A phenylalanine sat in a loop of the target, just ahead of a largely hydrophobic helix, and together they formed much of the site addressed here. The target was a bacterial protein of the polyketide cyclase / dehydrase and lipid transport family, and the binder was a three-helix minibinder of 66 residues.

Target sequence: MQVDVRTEIVIDRPPSTVAAYAADPANVPRWYANIHEVRWVSEPPLRTGSQLEFAAQFLGRRLVYTYEVTEYVPGSLLVMRTARGPFPMETSYTWEPTAAGTRMTLRNRGEPAGFSRVLAPVLESAVRRANRADLARLKAELEAE

Starting binder sequence: SFSERFTAVFIRLGITSKPIYQELVAMLEDILKNRDHSDSNREEVKSARATLKYLIRELKKFEAAQ

Computed backbone of the complex, before any changes:
């Protein structure tokens, strides 16, 4: 089954400000609802090849996983991919200037195994809703400063 | 196991709040409501019904623990 969800928001702040905040691993728990901690596996600063460990929780269940940065253009693009395994996933962010500030795009794609393809549109709808909520929190925090 | 796959998929896709999970369950129920066993995706529908049953059970367990 293939999942590919793209979600966007406009934030009334410059791209460098938005990207610096959103790409900082220390800030991830402030705007993502399900991530409680991010730890460096590699050494700072963020660059292609950086590895970060995420600790997340849902319905009383806990998962710890590692993302690797596969592409990084500060202020513009961040792409992270899970280590190789039975469930590869990619998360990417873009930051583009607009007249109203920054257009931030969040894209999640992967091929989860063991799930019916009938589930795909339902999963994508839920992911889109979750991503909109997280992006709305990010926007609110940045615009409150 | 299915429990481990469930956790990995839902967390990594960000499907993480009870309201969003409930919406996911409701959408899946609706899609499966009008499907039958003669559907061209018969095995996919059967697998989706098993998933739905599991998701409902997990939600009930979480609610009972609150």
């Amino acid at each position: 089954m293939q999942v590919d969800v793209r979600t966007e928001i406009v934030i009334d702040r410059p791209p460098s400000t938005v990207a610096a905040y959103a790409a900082d691993p220390a800030n991830v728990p402030r705007w993502y609802a399900n991530i409680h901690e991010v730890r460096w596996v590699s050494e700072p600063p963020l660059r292609t090849g950086s590895q970060l460990e995420f600790a997340a929780q849902f319905l009383g269940r806990r998962l710890v996983y590692t993302y690797e940065v596969t592409e990084y253009v500060p202020g513009s693009l961040l792409v992270m991919r899970t280590a190789r395994g039975p469930f590869p996933m990619e998360t990417s962010y873009t930051w583009e200037p607009t007249a109203a500030g920054t257009r931030m795009t969040l894209r999640n794609r992967g091929e989860p195994a063991g799930f019916s393809r009938v589930l795909a549109p339902v999963l994508e709808s839920a992911v889109r809703r979750a991503n909109r909520a997280d992006l709305a929190r990010l926007k609110a925090e940045l615009e409150a400063e | 196991s299915f429990s481990e796959r469930f956790t990995a998929v839902f967390i990594r896709l960000g499907i993480t709040s009870k309201p969003i999970y409930q919406e996911l369950v409701a959408m899946l129920e609706d899609i499966l409501k009008n499907r039958d066993h003669s559907d061209s995706n018969r095995e996919e529908v059967k697998s989706a019904r098993a998933t739905l049953k599991y998701l409902i059970r997990e939600l009930k367990k979480f609610e009972a623990a609150q």

Every structure was predicted, and every verdict on binding came from scoring those models, not from measurement.

At the start, binder helix 1 lay against that phenylalanine, target F115, and reached target F58, L63 and F87. The following loop and helix 2 covered the target helix around V122 and A126, while helix 3 met target S116 and R61. Each trial was built on, and compared with, the best design so far, called the working design.

## Trial 1: I20F

Predicted binding was sharply reduced by I20F. The isoleucine in helix 2 had rested against target A126, R129 and A130, whereas the variant could not be placed reliably on the target. The ring may have been too bulky for such a close approach to the target helix. The starting sequence remained the working design.

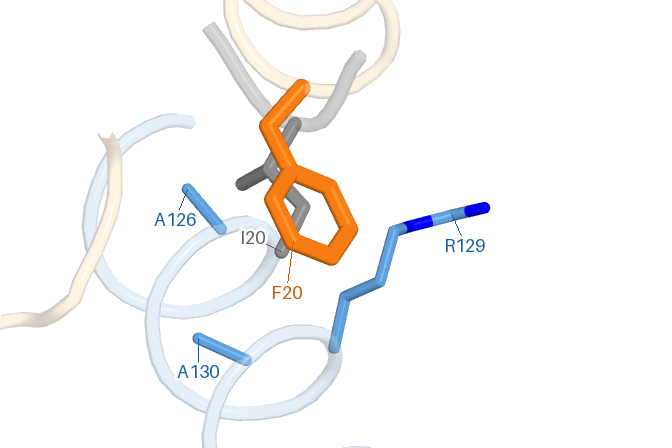
I20F beside target A126, R129 and A130, with the old side chain in gray, the new one in orange and target residues in blue. Dashes in these pictures mark polar contacts in a single prediction; some don't hold up in repeat predictions, and the text doesn't count them.

## Trial 2: F2I, I20T and E23I

Together, F2I, I20T and E23I were computed to be strongly unfavorable. Binder F2 had no consistent contact, but I20 had packed against the target helix and E23 had formed a salt bridge with target R129. Losing hydrophobic surface and a charge pair could have been costly, although the variant's binding geometry was too uncertain to confirm this.

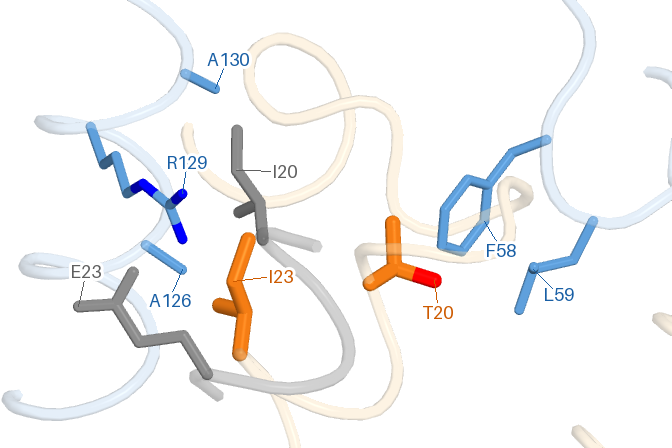
I20T and E23I, laid onto the earlier design's pose, with target A126, R129 and A130.

## Trial 3: L24M

With L24M, computed binding went up substantially. The leucine in helix 2 had touched target V122, L123 and A126, and methionine kept V122 and A126. Elsewhere, binder F10 gained target F115 and binder L13 gained target F87, while hydrogen bonds to target R61 and T82 disappeared. The flexible, unbranched side chain may have let the binder settle more comfortably. M24 entered the working design.

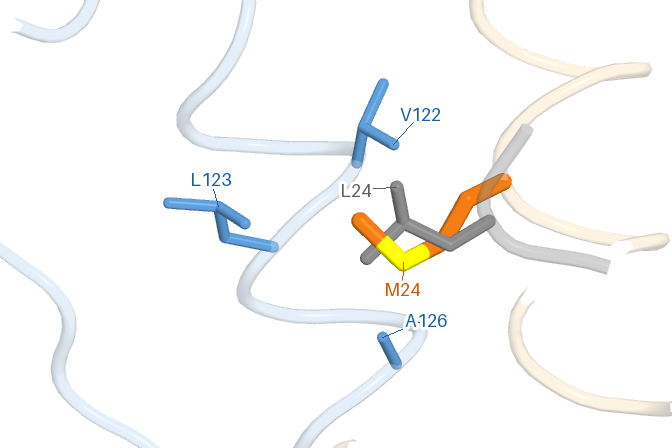
L24M with target V122, L123 and A126.

## Trial 4: A8T, F10L and R12G

The variant carrying A8T, F10L and R12G was superior by the score. In helix 1, T8 pressed on target L63 and P86, which alanine had only brushed, while L10 lost target F115. G12 gave up arginine's broad packing and its hydrogen bond to target Y67. Meanwhile, binder F2 and R5 gained target F115, and binder F6 gained target L123.

Removing bulk may have let the helix reseat, but no single mutation could be credited. All three were carried forward.

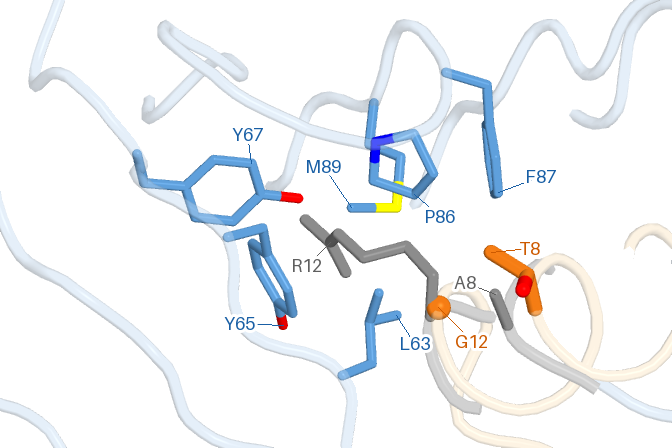
R12G and A8T with target L63, Y65, Y67, P86, F87 and M89.

## Trial 5: R35Y

Computed binding went down with R35Y. In the loop before helix 3, tyrosine packed against target V118, which arginine had only grazed. However, binder R5 lost target F115, and binder F6 lost target L123. The local gain seemed to come at the expense of helix 1, and R35 stayed.

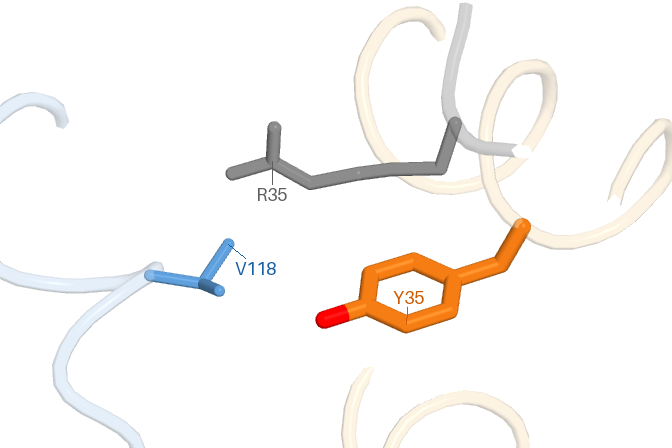
R35Y beside target V118.

## Trial 6: E58R

E58R left predicted binding essentially unchanged. In helix 3, a salt bridge to target R61 gave way to two positive charges close together. The lack of a clear penalty suggested that the pair contributed little, as often happens when water screens charges. The working design kept E58.

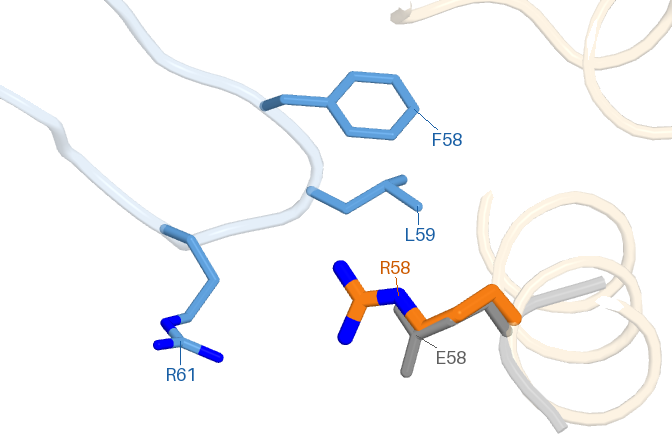
E58R with target F58, L59 and R61.

## Trial 7: F2K and G14V

Pairing F2K with G14V gave a design far inferior by the score. Binder F2 had lain against target F115, and loop residue G14 had lightly touched target N34 and A130. No dependable pose emerged for the variant. Lysine removed an aromatic contact, and valine may have strained a turn suited to glycine, so either could have been responsible.

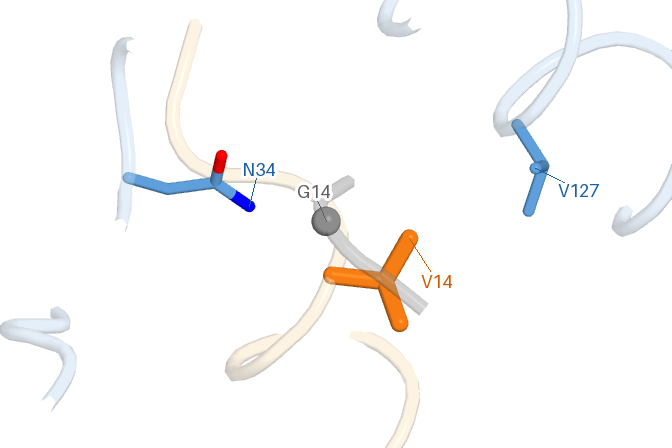
G14V with target N34 and V127.

## Trial 8: F2Y, G12K and L13G

The combination of F2Y, G12K and L13G was computed to be unfavorable. Binder Y2 still met target F115, and K12 added extensive packing, plus hydrogen bonds to target T82 and the backbone of target F87. G13, however, surrendered leucine's packing on target V3, F87 and V127. That hydrophobic loss plausibly outweighed the additions, and none of the mutations was kept.

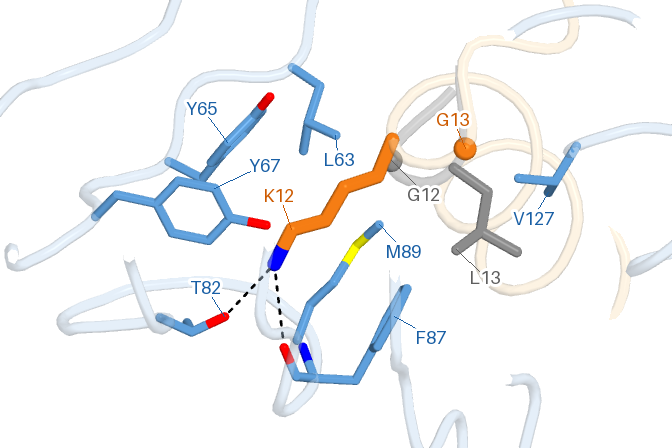
G12K and L13G with target L63, Y65, Y67, T82, F87, M89 and V127.

## Trial 9: V9M

V9M reduced predicted binding. Methionine retained valine's contacts with target F87, P112 and F115 and extended to L123. At the same time, binder F6 lost target L123 and the salt bridge from binder E58 broke. The longer side chain may simply have displaced its neighbor on helix 1.

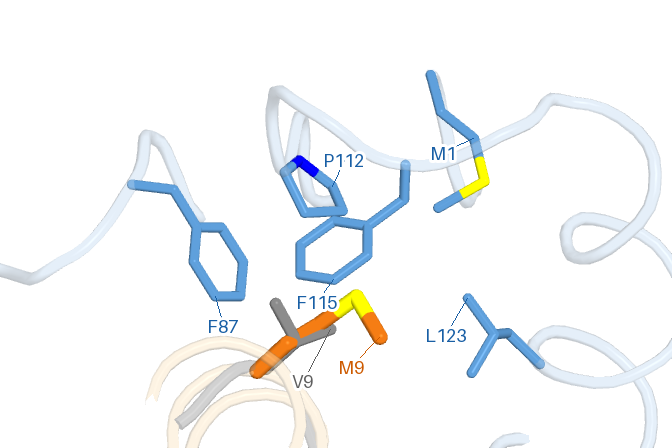
V9M among target F87, P112, F115 and L123.

## Trial 10: T8V

By the score, T8V was about level with the working design. Valine occupied the same place against target L63 and P86 as the similarly shaped threonine, suggesting that the hydroxyl group mattered little. T8 was retained.

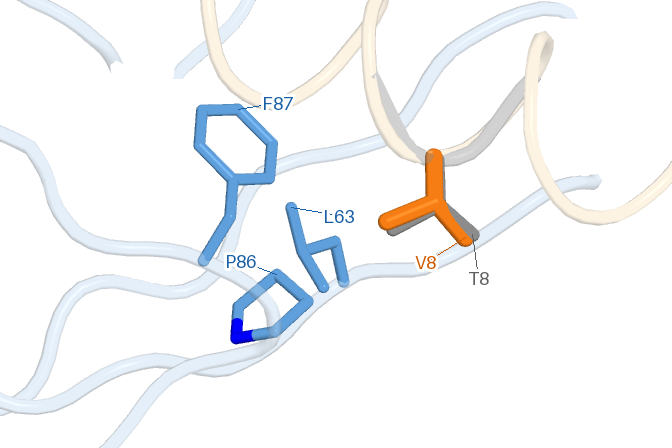
T8V with target L63, P86 and F87.

## Trial 11: F6V

The F6V variant was inferior by the score. Phenylalanine had spanned target F115 and L123, but valine reached only F115, and binder F2 lost its own contact with that ring. A large side chain here appeared to help helix 1 bridge the target's loop and helix.

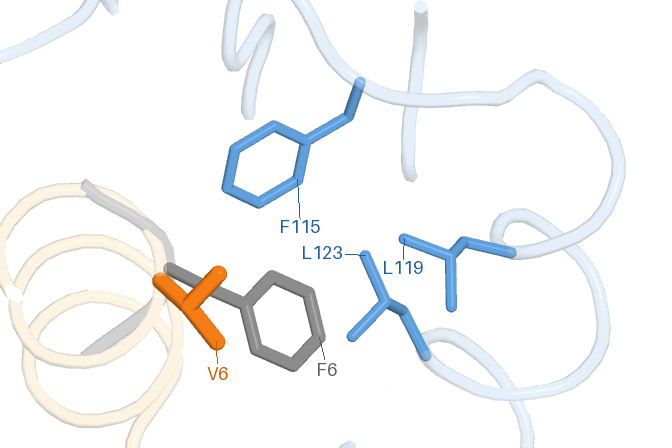
F6V with target F115, L119 and L123.

## Trial 12: F2G, E23W and E58Q

After F2G, E23W and E58Q, computed binding went down steeply. G2 no longer held target F115. W23 traded the salt bridge with target R129 for packing on target S125 and R129 and a hydrogen bond to S125, while Q58 lost the bridge to target R61. Since E58R had been tolerated, positions 2 and 23 were the likelier causes.

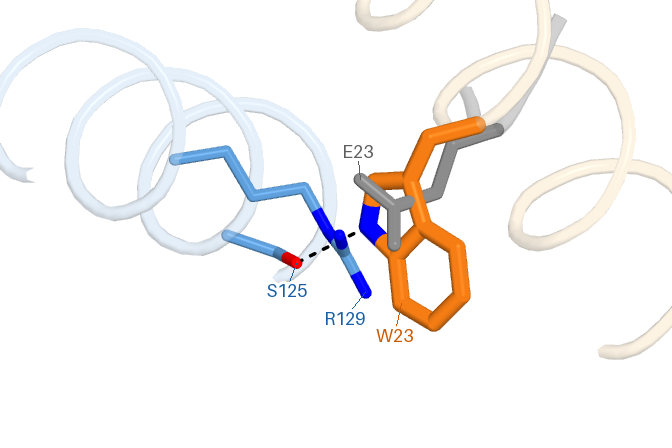
E23W beside target S125 and R129.

## Trial 13: L13I, T16N and E44V

Combining L13I, T16N and E44V greatly reduced predicted binding. Binder I13 kept target F87 and V127 but exchanged V3 for L123. In the binder loop, N16 left target N34 and F58 for A33, while V44 in helix 3 touched target V118 as glutamate had. Disturbed packing around the loop was a possible cause, though the mutations were not tested separately.

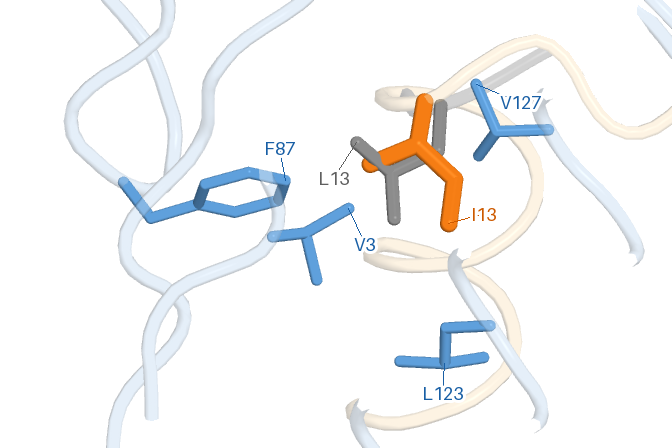
L13I with target V3, F87, L123 and V127.

## Trial 14: G12Q, I15V and F62I

G12Q, I15V and F62I were together computed to be roughly neutral. Binder V15 preserved the contacts with target A126 and V127, as did I62 with target F58 and L59. Q12 added broad packing and a hydrogen bond to the backbone of target F87. These additions either mattered little or were offset by the smaller side chains, and the working design stood.

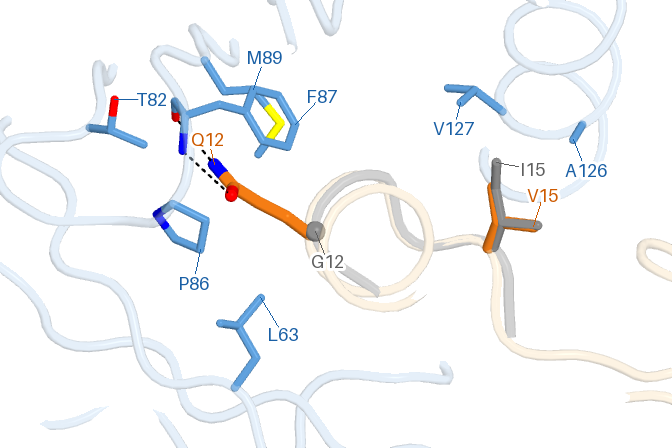
G12Q and I15V with target L63, P86, F87, M89, A126 and V127.

## Trial 15: F2L and I15M

F2L with I15M was computed to be highly unfavorable. Binder L2 still touched target F115. M15 kept target A126 but left V127, reaching target F58 and forming a backbone hydrogen bond to target N34. Given the tolerance of valine in trial 14, this loop position may have preferred a compact, branched residue, although losing the ring at position 2 could also have mattered.

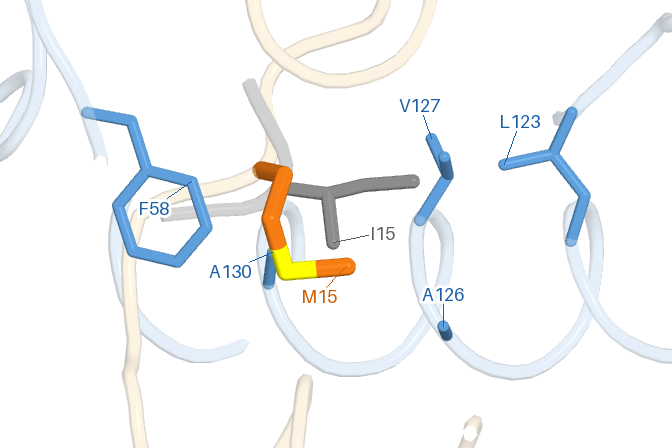
I15M with target F58, L123, A126, V127 and A130.

## Trial 16: M24V

M24V was far inferior by the score. Valine held target V122 but lost A126, and nearby binder L28 lost target V122. Valine is short, branches next to the backbone and suits helices less well. As methionine had also outscored leucine, reach without branching seemed the best fit here.

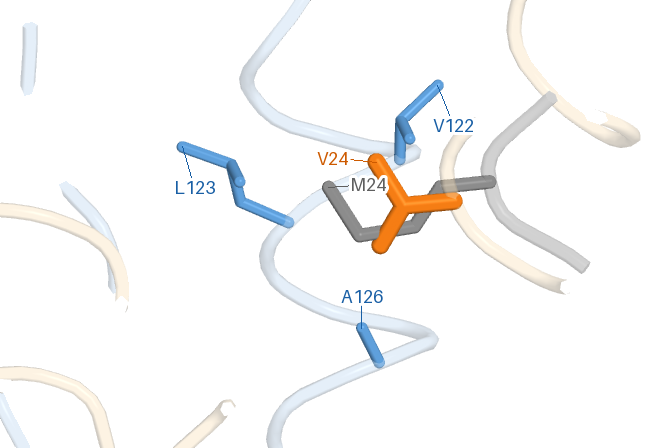
M24V with target V122, L123 and A126.

## Trial 17: I20Y

Predicted binding was reduced when I20Y was introduced. Tyrosine maintained contact with target R129 and A130 but lost A126. Along with I20F, this suggested that aromatic rings fitted the alanine-lined patch less well than isoleucine, which stayed in place.

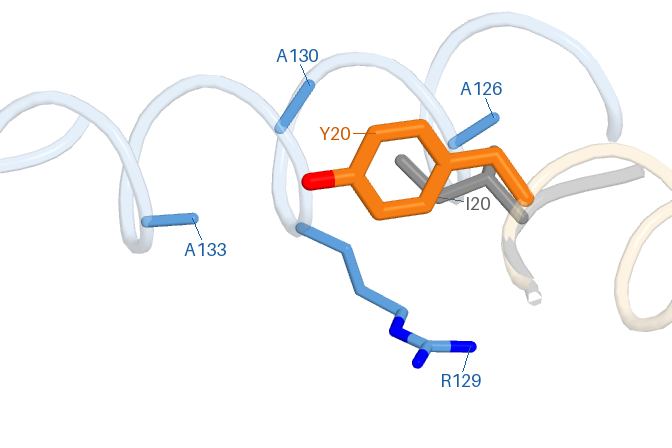
I20Y with target A126, R129, A130 and A133.

## Trial 18: T8I

Computed binding held about steady with T8I. Isoleucine met target L63 and P86 just as threonine and valine had, so extra hydrophobic surface apparently offered little here. The mutation was not adopted.

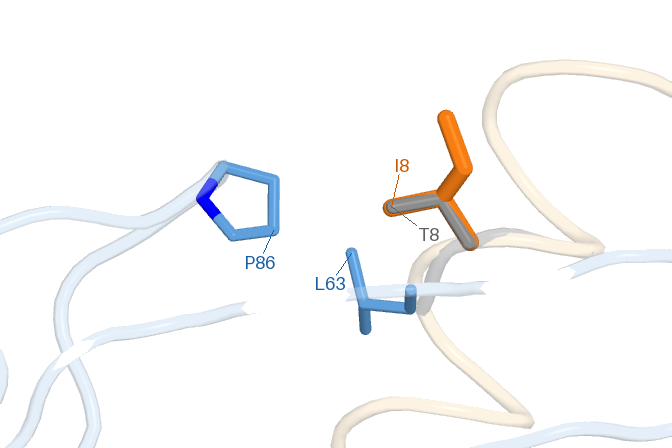
T8I beside target L63 and P86.

## Trial 19: T8K and H37L

T8K and H37L together improved predicted binding. K8 only skimmed target L63 and F87, giving up threonine's firmer packing, and loop residue L37 brushed target V118 where histidine had made no lasting contact. Elsewhere, binder V9 gained target L123, and binder N41 gained a hydrogen bond to target S116 and packing on V118. Binder I11 and T51 lost target A56 and L119, respectively.

The mutated residues' own contacts did not explain the gain, which may have been indirect. Both mutations were kept.

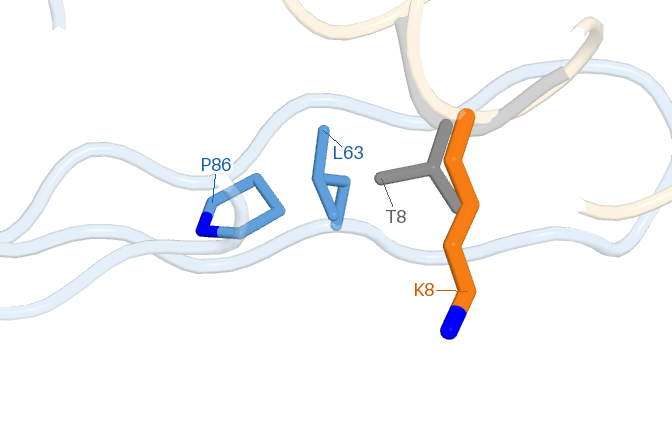
T8K beside target L63 and P86.

## The final design and what the predictions favored

The best design overall carried A8K, F10L, R12G, L24M and H37L relative to the start, and its predicted binding was greatly improved, with a confidently modelled interface.

Final binder sequence: SFSERFTKVLIGLGITSKPIYQEMVAMLEDILKNRDLSDSNREEVKSARATLKYLIRELKKFEAAQ

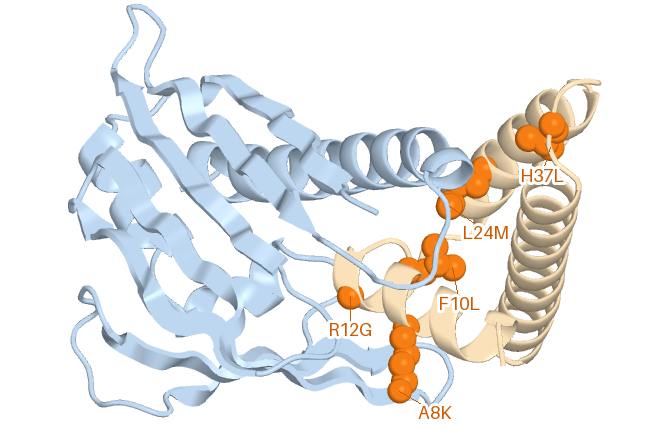
The whole final complex, with the target in pale blue, the binder in pale orange and side chains that differ from the start as orange spheres.

The predictions favored a mostly hydrophobic binder face matched closely in shape to the target. Around target F115 and L123, this meant a large ring at binder position 6 and a compact valine at 9. Phenylalanine at 2, against target F115, and leucine at 13, against target F87 and V127, also seemed worth keeping, though neither was changed alone. Binder I11, T16 and Y21 covered target F58.

Along the target helix, the clearest preferences were flexible methionine at binder position 24 and isoleucine at 20, with weaker evidence for a compact, branched residue at 15 and an acid at 23 facing target R129. Polar N41 and E44 on the binder supplied hydrogen bonds to target S116.

The models argued against aromatic rings at binder positions 20 and 35, valine at 6 or 24, and methionine at 9. Extra contacts from positions 8 and 12, and the salt bridge from 58, brought no evident benefit. For this target, predicted binding appeared to depend more on how well the central hydrophobic side chains fitted together than on adding contacts around them.